# Designing a minibinder against an eRF1 domain-containing protein

The target was an eRF1 domain-containing protein from Planctomycetota, possibly a single domain of it: MNVHNKSIHPPTAASLANLAAIQGDDRCVLTIYFPASLTAGPKASEKLAALPGDLIKVSSLTADEAEHRRRCLDLWQKAVRKVDFPEALGWVAVVSWLTEQVALMQLPVAVERAAYLDNSPFLLPAARLLDDYEAYAVVYADHARAAIYLAALGSLAEAGKLRGDIKNHVRKGGWSQQRYERRRDKEIHYYCRAILEKLTELVRAEHLRRIILAGDKILLNELEKRMTQAMQKQVVCRIPMEGKKEPHEVFRETLPAAAEAEHKEEQWLENAIRSEHAAAGRAVIGPHDTLVALKEKRVRCLLVGPMDDVDFWRCPACGAFGLGKPTTCPKCSAETYPQSAANEFTDLAFEAATRVELTTDPLKNLKGVAALLRW

The starting binder had 71 residues: MEDLLRRNPLRALRYYRLAMKLARRNPEAYIRLYDAYFDFARRGDDESFRRFFDTLARVFRDYGFPDMLRR

Backbone model:
């Protein structure tokens, strides 16, 4: 079996659907999550090959399930030795021995190692990770080549590439200047149309709102001429780039433009909290009411500003915590320690899988912290 | 906090994301934080983690959350 480039998918909704479509039965489908740190080093293939066997013990399986596990592990071992791992921060792999399929998808974040043997791929963790960020498209283009990337937190996944072979300023012997220019114009036209076709497919499939163009200024102008007015409005920045660049370098150079485009959406949360709270709806304002809501796991979104004036304590002996600065724990009488209020609110929200937004502006009317509630 | 983030990659990612949002108007700081996290996520060793943590702490300090990583 060959698991090379056709079996490695970028972190997109379409890729997730492709992995989800891998069929199995009778717990014949192995799903493996692992961090990218396991793909490097001289023994990476051996460590990855052993990983799912270490995580799924035979003692918890029937005889048939144990055979299914063995066959999936054999298929995985053969496949992983042939994989050339592109840059990513995390990975999910799906193995079906019945269909003899092995497929991998890049993840835009590091993940803890895990393995599952089941009737179908276990992709809920991957789906949640993809839902937690807003992706954008990056197009690199010059006359020699183009690449289309899906960009997300911490990674740039190639979603397509084209080779351009546009001859620069060199006449073939015997051709008139007019004939040469007509051929060159046609080559540029088809090259740009092919780039835009792939870009359009990505933008539609992933519901992207933003596009960054990078590369040769002249070619980028030709691309934009051929875009619809709607797509032209999605282009948030054009960045001149020369020479061959690795995907990581392209990503680094586009980061600031992408970050600024996200700024406007963070302002809505403060306004939403004020509106809901004024209507006696699903919001709380201030340290006391927000902490109560966090303890009750009612918080949907948390907004945290600087909280220099807010005292917070924690008891390392029994785990109790609260606002204020008692010297002894009210629950167990052990010594208490002051804690950063901003950190403790943020950490409690993370533990409850709650969205957190920080702001550098004082939240005087929100008393340093506030939240939208789930109920 | 340093040991907690070292042993918990998801928590490290979450604090990284918050710091990236804080630094977005300073491209130099934003790129330094990205490079530090990427290096840590790729290598996973103590040296890369310490540089990531120090960079992370500096961003929080510079943007109004000097005690964010204190426990």
């Amino acid at each position: 079996m060959n698991v090379h480039n056709k079996s490695i998918h970028p972190p997109t909704a379409a890729s997730l659907a492709n992995l989800a479509a891998i069929q199995g039965d009778d717990r014949c489908v192995l799903t493996i999550y692992f961090p990218a740190s396991l793909t490097a080093g001289p023994k990476a293939s051996e460590k990855l090959a052993a990983l799912p066997g270490d995580l799924i013990k035979v003692s918890s399986l029937t005889a048939d399930e144990a055979e299914h596990r063995r066959r999936c592990l054999d298929l995985w071992q053969k496949a992983v030795r042939k994989v050339d791992f592109p840059e990513a921060l995390g990975w999910v792999a799906v193995v079906s021995w019945l269909t003899e399929q092995v497929a991998l998808m890049q993840l835009p974040v590091a993940v803890e190692r895990a393995a599952y043997l089941d009737n179908s791929p276990f992709l809920l963790p991957a789906a949640r990770l993809l839902d937690d960020y807003e992706a954008y498209a990056v197009v690199y283009a010059d006359h020699a080549r183009a690449a289309i990337y899906l960009a997300a937190l911490g990674s740039l996944a190639e979603a397509g590439k084209l080779r351009g072979d546009i001859k620069n300023h060199v006449r073939k012997g015997g051709w008139s200047q007019q004939r040469y220019e007509r051929r060159r114009d046609k080559e540029i036209h088809y090259y740009c149309r092919a780039i835009l076709e792939k870009l359009t497919e990505l933008v539609r499939a992933e519901h992207l709102r933003r596009i960054i163009l990078a590369g040769d200024k002249i070619l980028l102008n030709e691309l934009e001429k051929r875009m619809t007015q709607a797509m032209q409005k999605q282009v948030v920045c054009r960045i001149p780039m020369e020479g061959k660049k690795e995907p990581h370098e392209v990503f680094r150079e586009t980061l600031p433009a992408a970050a600024e485009a996200e700024h406007k959406e963070e302002q809505w949360l403060e306004n939403a909290i004020r509106s809901e709270h004024a209507a006696a709806g699903r919001a709380v304002i201030g340290p006391h009411d927000t902490l109560v809501a966090l303890k009750e796991k009612r918080v949907r979104c948390l907004l945290v500003g600087p909280m220099d004036d807010v005292d917070f304590w924690r008891c390392p002996a029994c785990g109790a915590f609260g606002l204020g600065k008692p010297t002894t724990c009210p629950k167990c009488s052990a010594e208490t320690y002051p804690q950063s209020a901003a950190n403790e609110f943020t950490d409690l929200a993370f533990e409850a899988a709650t969205r957190v937004e920080l702001t550098t502006d004082p939240l005087k009317n929100l008393k340093g912290v506030a939240a939208l509630l789930r109920w | 906090m340093e040991d907690l983030l070292r042993r918990n990659p998801l928590r490290a990612l979450r604090y990284y994301r918050l710091a990236m949002k804080l630094a977005r108007r300073n491209p130099e700081a934003y790129i330094r934080l990205y490079d530090a996290y990427f290096d840590f996520a790729r290598r996973g060793d103590d040296e890369s983690f310490r540089r990531f943590f120090d960079t992370l702490a500096r961003v929080f300090r510079d943007y109004g959350f000097p005690d964010m990583l204190r426990r």

The binder's second helix lay across target Val109, Phe350 and Leu358, with charged residues reaching Asp347 and Glu357. Its third helix met the target helix running through His248, Arg252 and Leu255, while its tail settled near target Pro306 and Asn343.

None of these binders was made or tested, so every structure and outcome here is a computed prediction. Each trial mutated the working design, meaning the best binder so far, and was compared with it.

## The second helix and its surroundings

The first trial combined Arg14 to Lys, Leu18 to Phe, Arg25 to Val and Ile31 to Val. Set against the working design, this variant was predicted to bind less well. Binder Arg14 had rested on target Phe350 and hydrogen-bonded to its backbone, while Leu18 had nestled among target Phe350, Val356 and Leu358. Binder Arg25 had hydrogen-bonded to target His263, and Ile31 had leaned on target Arg252. The variant could not be placed reliably, leaving the cause unresolved, and it was dropped.

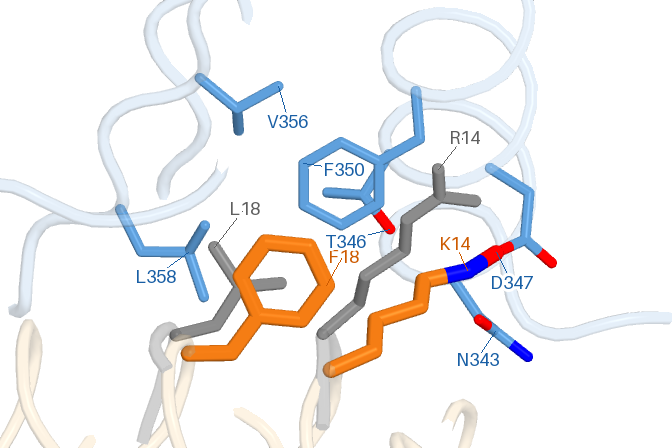
Leu18 to Phe and Arg14 to Lys near target Phe350, Val356 and Leu358, with old side chains gray, new ones orange and target residues blue. The close-ups each come from a single predicted structure, whose polar contacts are dashed; the text counts only contacts that most of the models share.

Binding was next evaluated for Tyr15 to Phe, Arg24 to Phe, Phe38 to Met and Tyr63 to Phe, which together had little predicted effect. Without its hydroxyl, binder position 15 lost a hydrogen bond to target Asn343. Phe24 kept contact with target Ala259 but gave up the polar links to His263 and Glu266. Met38 only grazed target Leu89, and Phe63 still met target Thr360. New salt bridges from binder Lys21 and Arg25 may have offset the losses. The working design stayed.

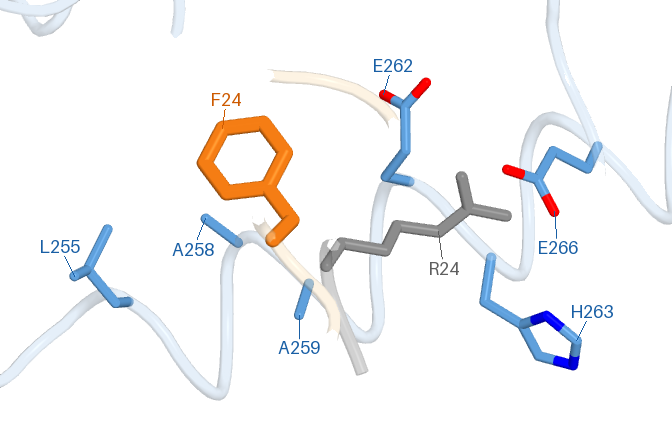
Arg24 to Phe beside target Ala259, His263 and Glu266.

Under Leu13 to Phe, the modelled interface became stronger. The leucine, on the second helix, had packed only against target Val109, whereas the ring also reached Pro108, Leu129 and Leu153. A broader fit to this nonpolar patch may have helped, although binder Arg17 lost its own contact with target Leu153. Phe13 entered the working design.

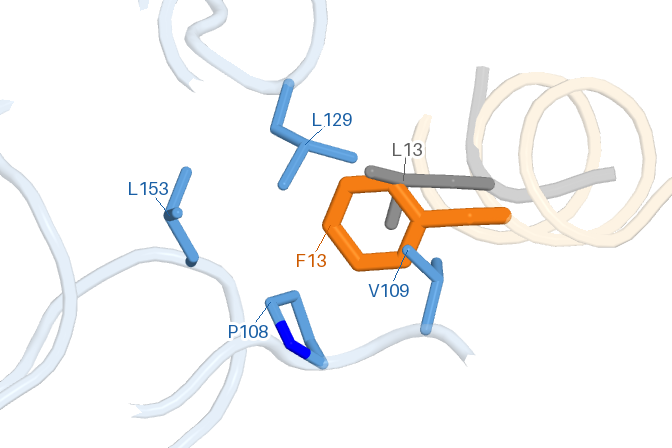
Leu13 to Phe among target Pro108, Val109, Leu129 and Leu153.

## Around target Arg252

Given Asp35 to Asn, the model expected essentially unaltered binding. The aspartate, on the third helix, had formed a salt bridge with target Arg252, while the neutral asparagine found no stable partner. The bridge may have been worth little, as is common where water competes for charges, or new ion pairs elsewhere may have compensated. Asp35 stayed.

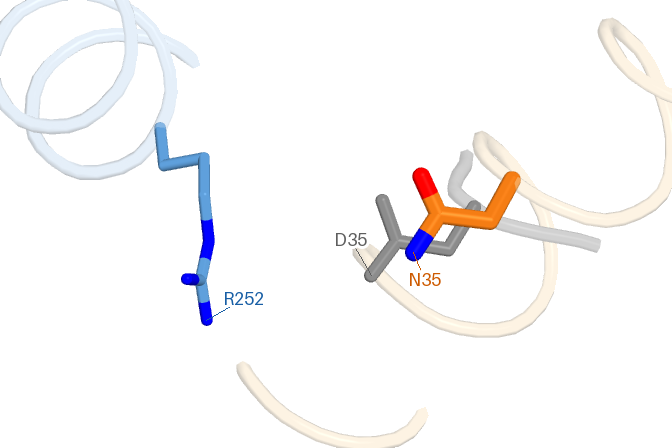
Asp35 to Asn beside target Arg252.

In the presence of Ile31 to Arg, predicted binding appeared unaffected. Like the isoleucine, the new side chain lay against target Arg252, though it brought two positive charges close together. Arginine's long stem may have preserved enough packing to make that tolerable. The mutation was not kept.

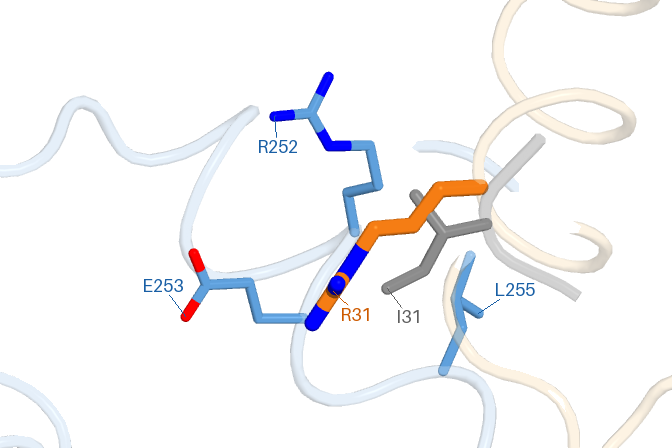
Ile31 to Arg near target Arg252, Glu253 and Leu255.

## Near target Leu129 and Phe350

As for Leu10 to Gln, predicted binding stayed put. The leucine, early in the second helix, had only brushed target Leu129, and the polar glutamine made no lasting contact. There was apparently little to lose in this design, and Leu10 remained.

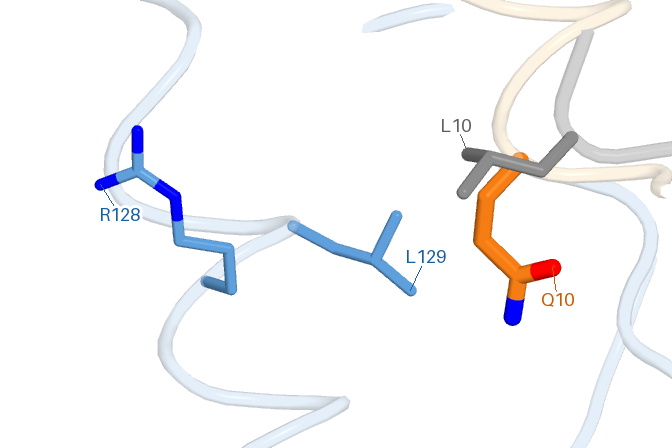
Leu10 to Gln near target Arg128 and Leu129.

A variant carrying Leu10 to Lys, Arg14 to Ala, Leu18 to Phe and Pro27 to Val was compared with the working design, and its predicted binding was far inferior. Binder Leu10 and Pro27 had made little contact, but Arg14 had covered target Phe350, and Leu18 had sat against target Phe350, Val356 and Leu358. Again no dependable binding arrangement emerged. Both this trial and the first replaced Arg14 and put a ring at position 18, so crowding or a lost arginine contact was plausible, but neither was isolated. The set was discarded.

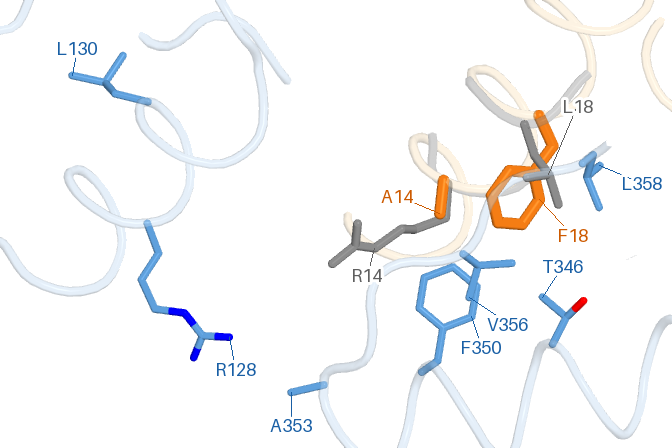
Leu18 to Phe and Arg14 to Ala near target Phe350, Val356 and Leu358.

## The third and fourth helices

Binding was evaluated for Tyr30 to His, Phe38 to Tyr, Phe60 to His and Asp67 to Pro, a combination predicted to hurt it. The smaller His30 kept contact with target Ala259 but lost Leu255. Tyr38 stayed on target His248 and added a hydrogen bond to Glu87. His60 lost a faint contact with target Leu358, and Pro67 lost the tail's backbone hydrogen bond to target Ser340. Polar rings in nonpolar surroundings or a stiffened tail could have been responsible. None of the four was adopted.

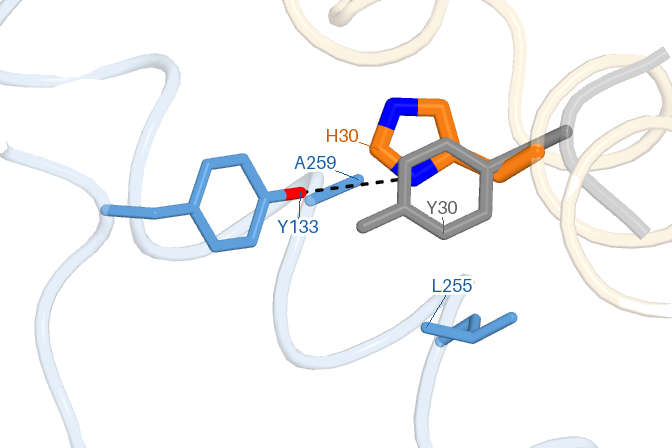
Tyr30 to His near target Tyr133, Leu255 and Ala259.

Under Phe38 to Leu, the predicted interface was neither stronger nor weaker. The ring had rested on target His248, while the leucine merely skimmed Leu89, suggesting that this ring contact alone contributed little. The working design was unchanged.

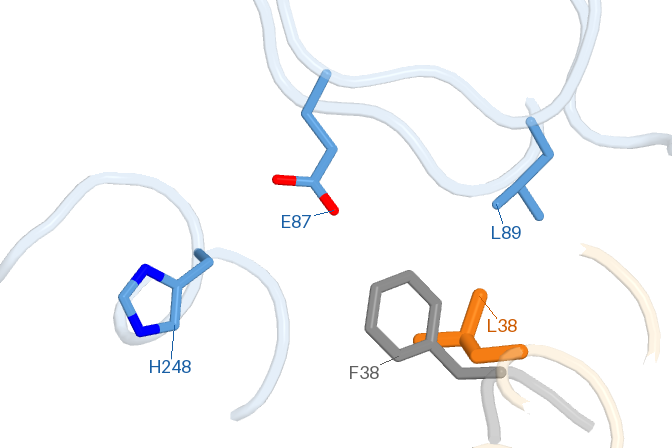
Phe38 to Leu near target Glu87, Leu89 and His248.

Given Arg14 to Leu, Leu22 to Ala, Ile31 to Val and Tyr34 to Glu, the model expected diminished binding. Leu14 still packed against target Phe350, but the shorter Ala22 and Val31 nearly lost touch with target Leu358 and Arg252, respectively. Binder Tyr34 had spread across target Phe251, Arg252 and Leu255, a surface the charged glutamate hardly reached. Thinner packing at several places probably added up, and the variant was set aside.

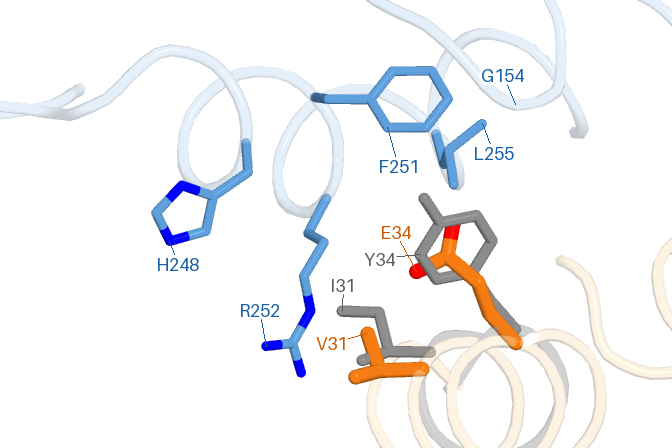
Tyr34 to Glu and Ile31 to Val facing target Phe251, Arg252 and Leu255.

In the presence of Phe60 to Thr, modelled binding appeared diminished. This fourth-helix ring had only grazed target Leu358, and losing so slight a contact hardly explained the result. However, binder Asp35, Phe38 and Tyr63 also lost packing against the target, so Phe60 may have supported the binder's own fold. It was retained.

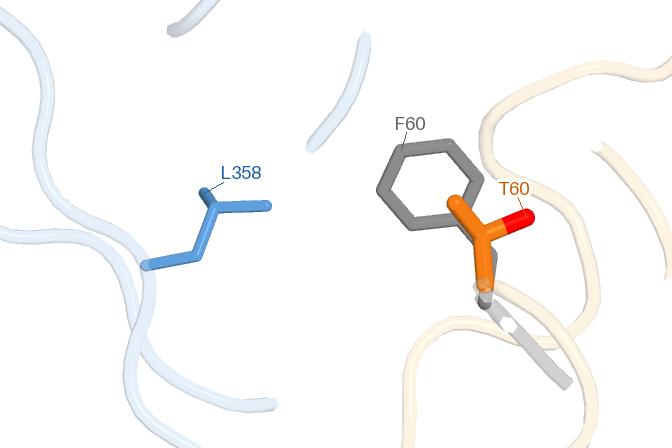
Phe60 to Thr near target Leu358.

## The Val109 patch and the His248 edge

With Phe13 to Ala, predicted binding held roughly level. Alanine kept only the contact with target Val109, while binder Arg17 regained target Leu153, perhaps compensating. This cast doubt on a simple size explanation for the earlier gain over leucine, since the contacts did not account for a small residue doing about as well as the ring. Phe13 stayed.

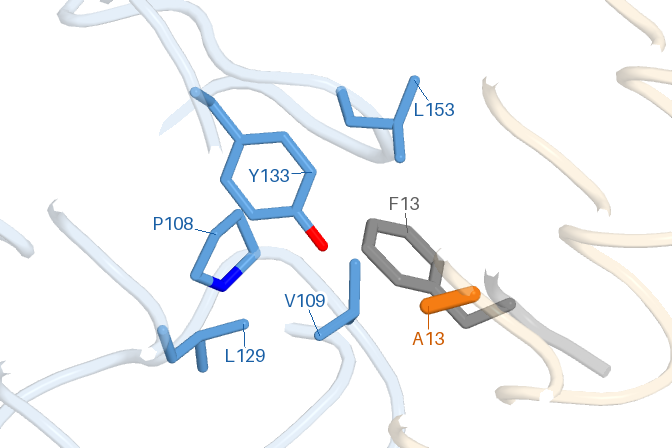
Phe13 to Ala among target Pro108, Val109, Leu129 and Leu153.

The variant with Arg24 to Lys, Tyr30 to Leu, Phe38 to Tyr and Arg70 to Gln was set against the working design, and its predicted binding was far superior. Tyr38 packed against target Leu89 and His248 and hydrogen-bonded to the histidine, something phenylalanine's side chain cannot do. Lys24 and Leu30 engaged the target around Ala259 more lightly than their predecessors, and Gln70 remained peripheral. Elsewhere, binder Leu10 gained target Val109 and Phe350, and Arg14 bonded to the backbone of target Thr354, although Tyr15 lost some contacts.

The binder may have seated itself better overall. No single mutation could be credited, especially as Tyr38 had also appeared in a weaker combination. All four were carried forward.

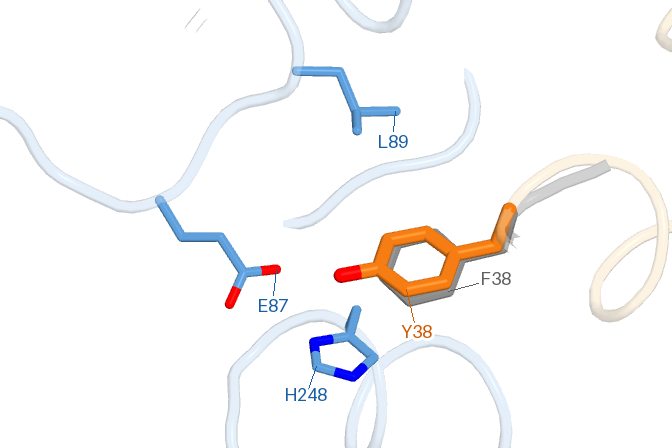
Phe38 to Tyr beside target Glu87, Leu89 and His248.

## Along the second helix and into its loop

Binding was evaluated for Arg11 to Leu, which was predicted to weaken it. The arginine had formed salt bridges with target Asp347 and Glu351 while lying against Phe350. Leucine could not pair with either acid and scarcely reached the ring, and neighboring binder Arg14 lost its hydrogen bonds to the backbone of target Arg128 and Thr354. This spot seemed to call for both length and positive charge, and Arg11 was kept.

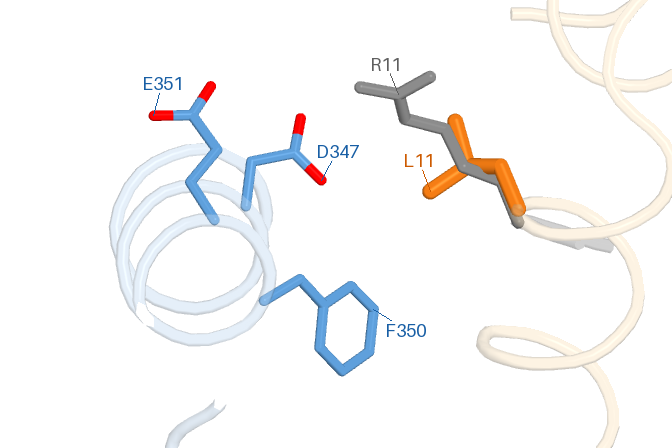
Arg11 to Leu beside target Asp347, Phe350 and Glu351.

Under Met20 to Leu, the modelled interface became weaker. The methionine had packed against target Leu255, with its backbone hydrogen-bonded to target Tyr133. Leucine made only glancing contact with Leu255, and the backbone bonds from binder positions 20 and 21 to Tyr133 disappeared. A flexible, unbranched side chain may have let the helix sit closer. Met20 remained.

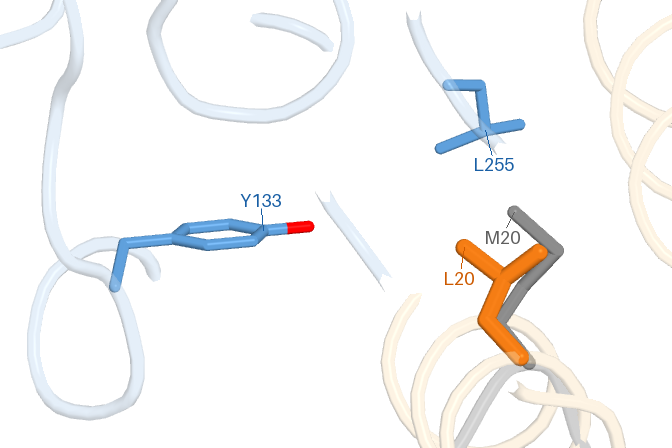
Met20 to Leu near target Tyr133 and Leu255.

Given Arg25 to Tyr, the model expected poorer binding. This loop arginine had paired with target Glu266, whereas tyrosine lay against target His263, and binder Met20 lost its backbone bond to target Tyr133. Ring packing apparently did not make up for the lost polar contacts, so Arg25 stayed.

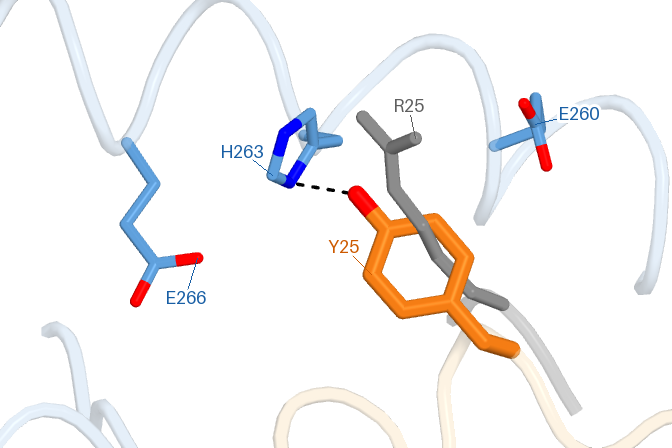
Arg25 to Tyr near target Glu260, His263 and Glu266.

## What the target wants from a binder

The best design carried Leu13 to Phe, Arg24 to Lys, Tyr30 to Leu, Phe38 to Tyr and Arg70 to Gln, and was predicted to bind far better than the start, with a confidently modelled interface: MEDLLRRNPLRAFRYYRLAMKLAKRNPEALIRLYDAYYDFARRGDDESFRRFFDTLARVFRDYGFPDMLQR

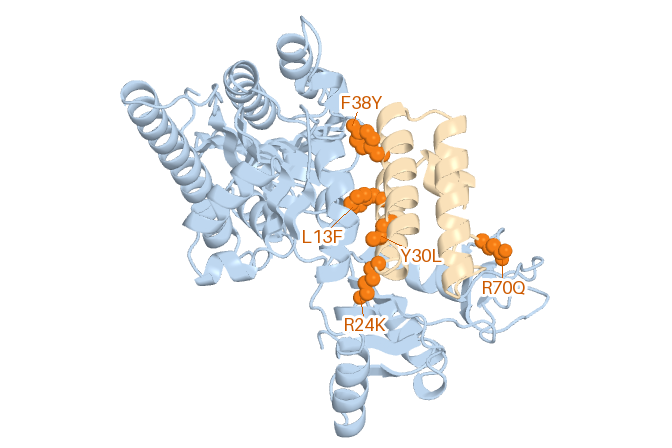
The whole final complex, with the target pale blue, the binder pale orange and side chains that differ from the start as orange spheres.

The predictions favored long, positive side chains at binder positions 11 and 25, facing target Asp347 and Glu351 at one spot and Glu266 at the other. They also favored methionine at 20 against target Leu255, and phenylalanine at 60, perhaps for structural support. Each had the backing of a single mutation. Phenylalanine at 13 outperformed leucine on the target's Val109 patch, though alanine did about as well.

Evidence from combined mutations was less direct. It favored keeping binder Arg14 on target Phe350, Leu18 and Leu22 on target Leu358, and Tyr34 across target Phe251 and Leu255. Tyr38, at target His248, was favored together with Lys24, Leu30 and Gln70. In the tail, binder Phe65 and Met68 packed around target Ala342 and Leu358, but were never varied. Position 31 tolerated arginine and position 35 asparagine, with no predicted gain.

The predictions argued against uncharged replacements at 11 and 25, leucine at 20 and threonine at 60. More tentatively, they argued against a bulky ring at 18 and against stripping nonpolar surface from 22 and 34.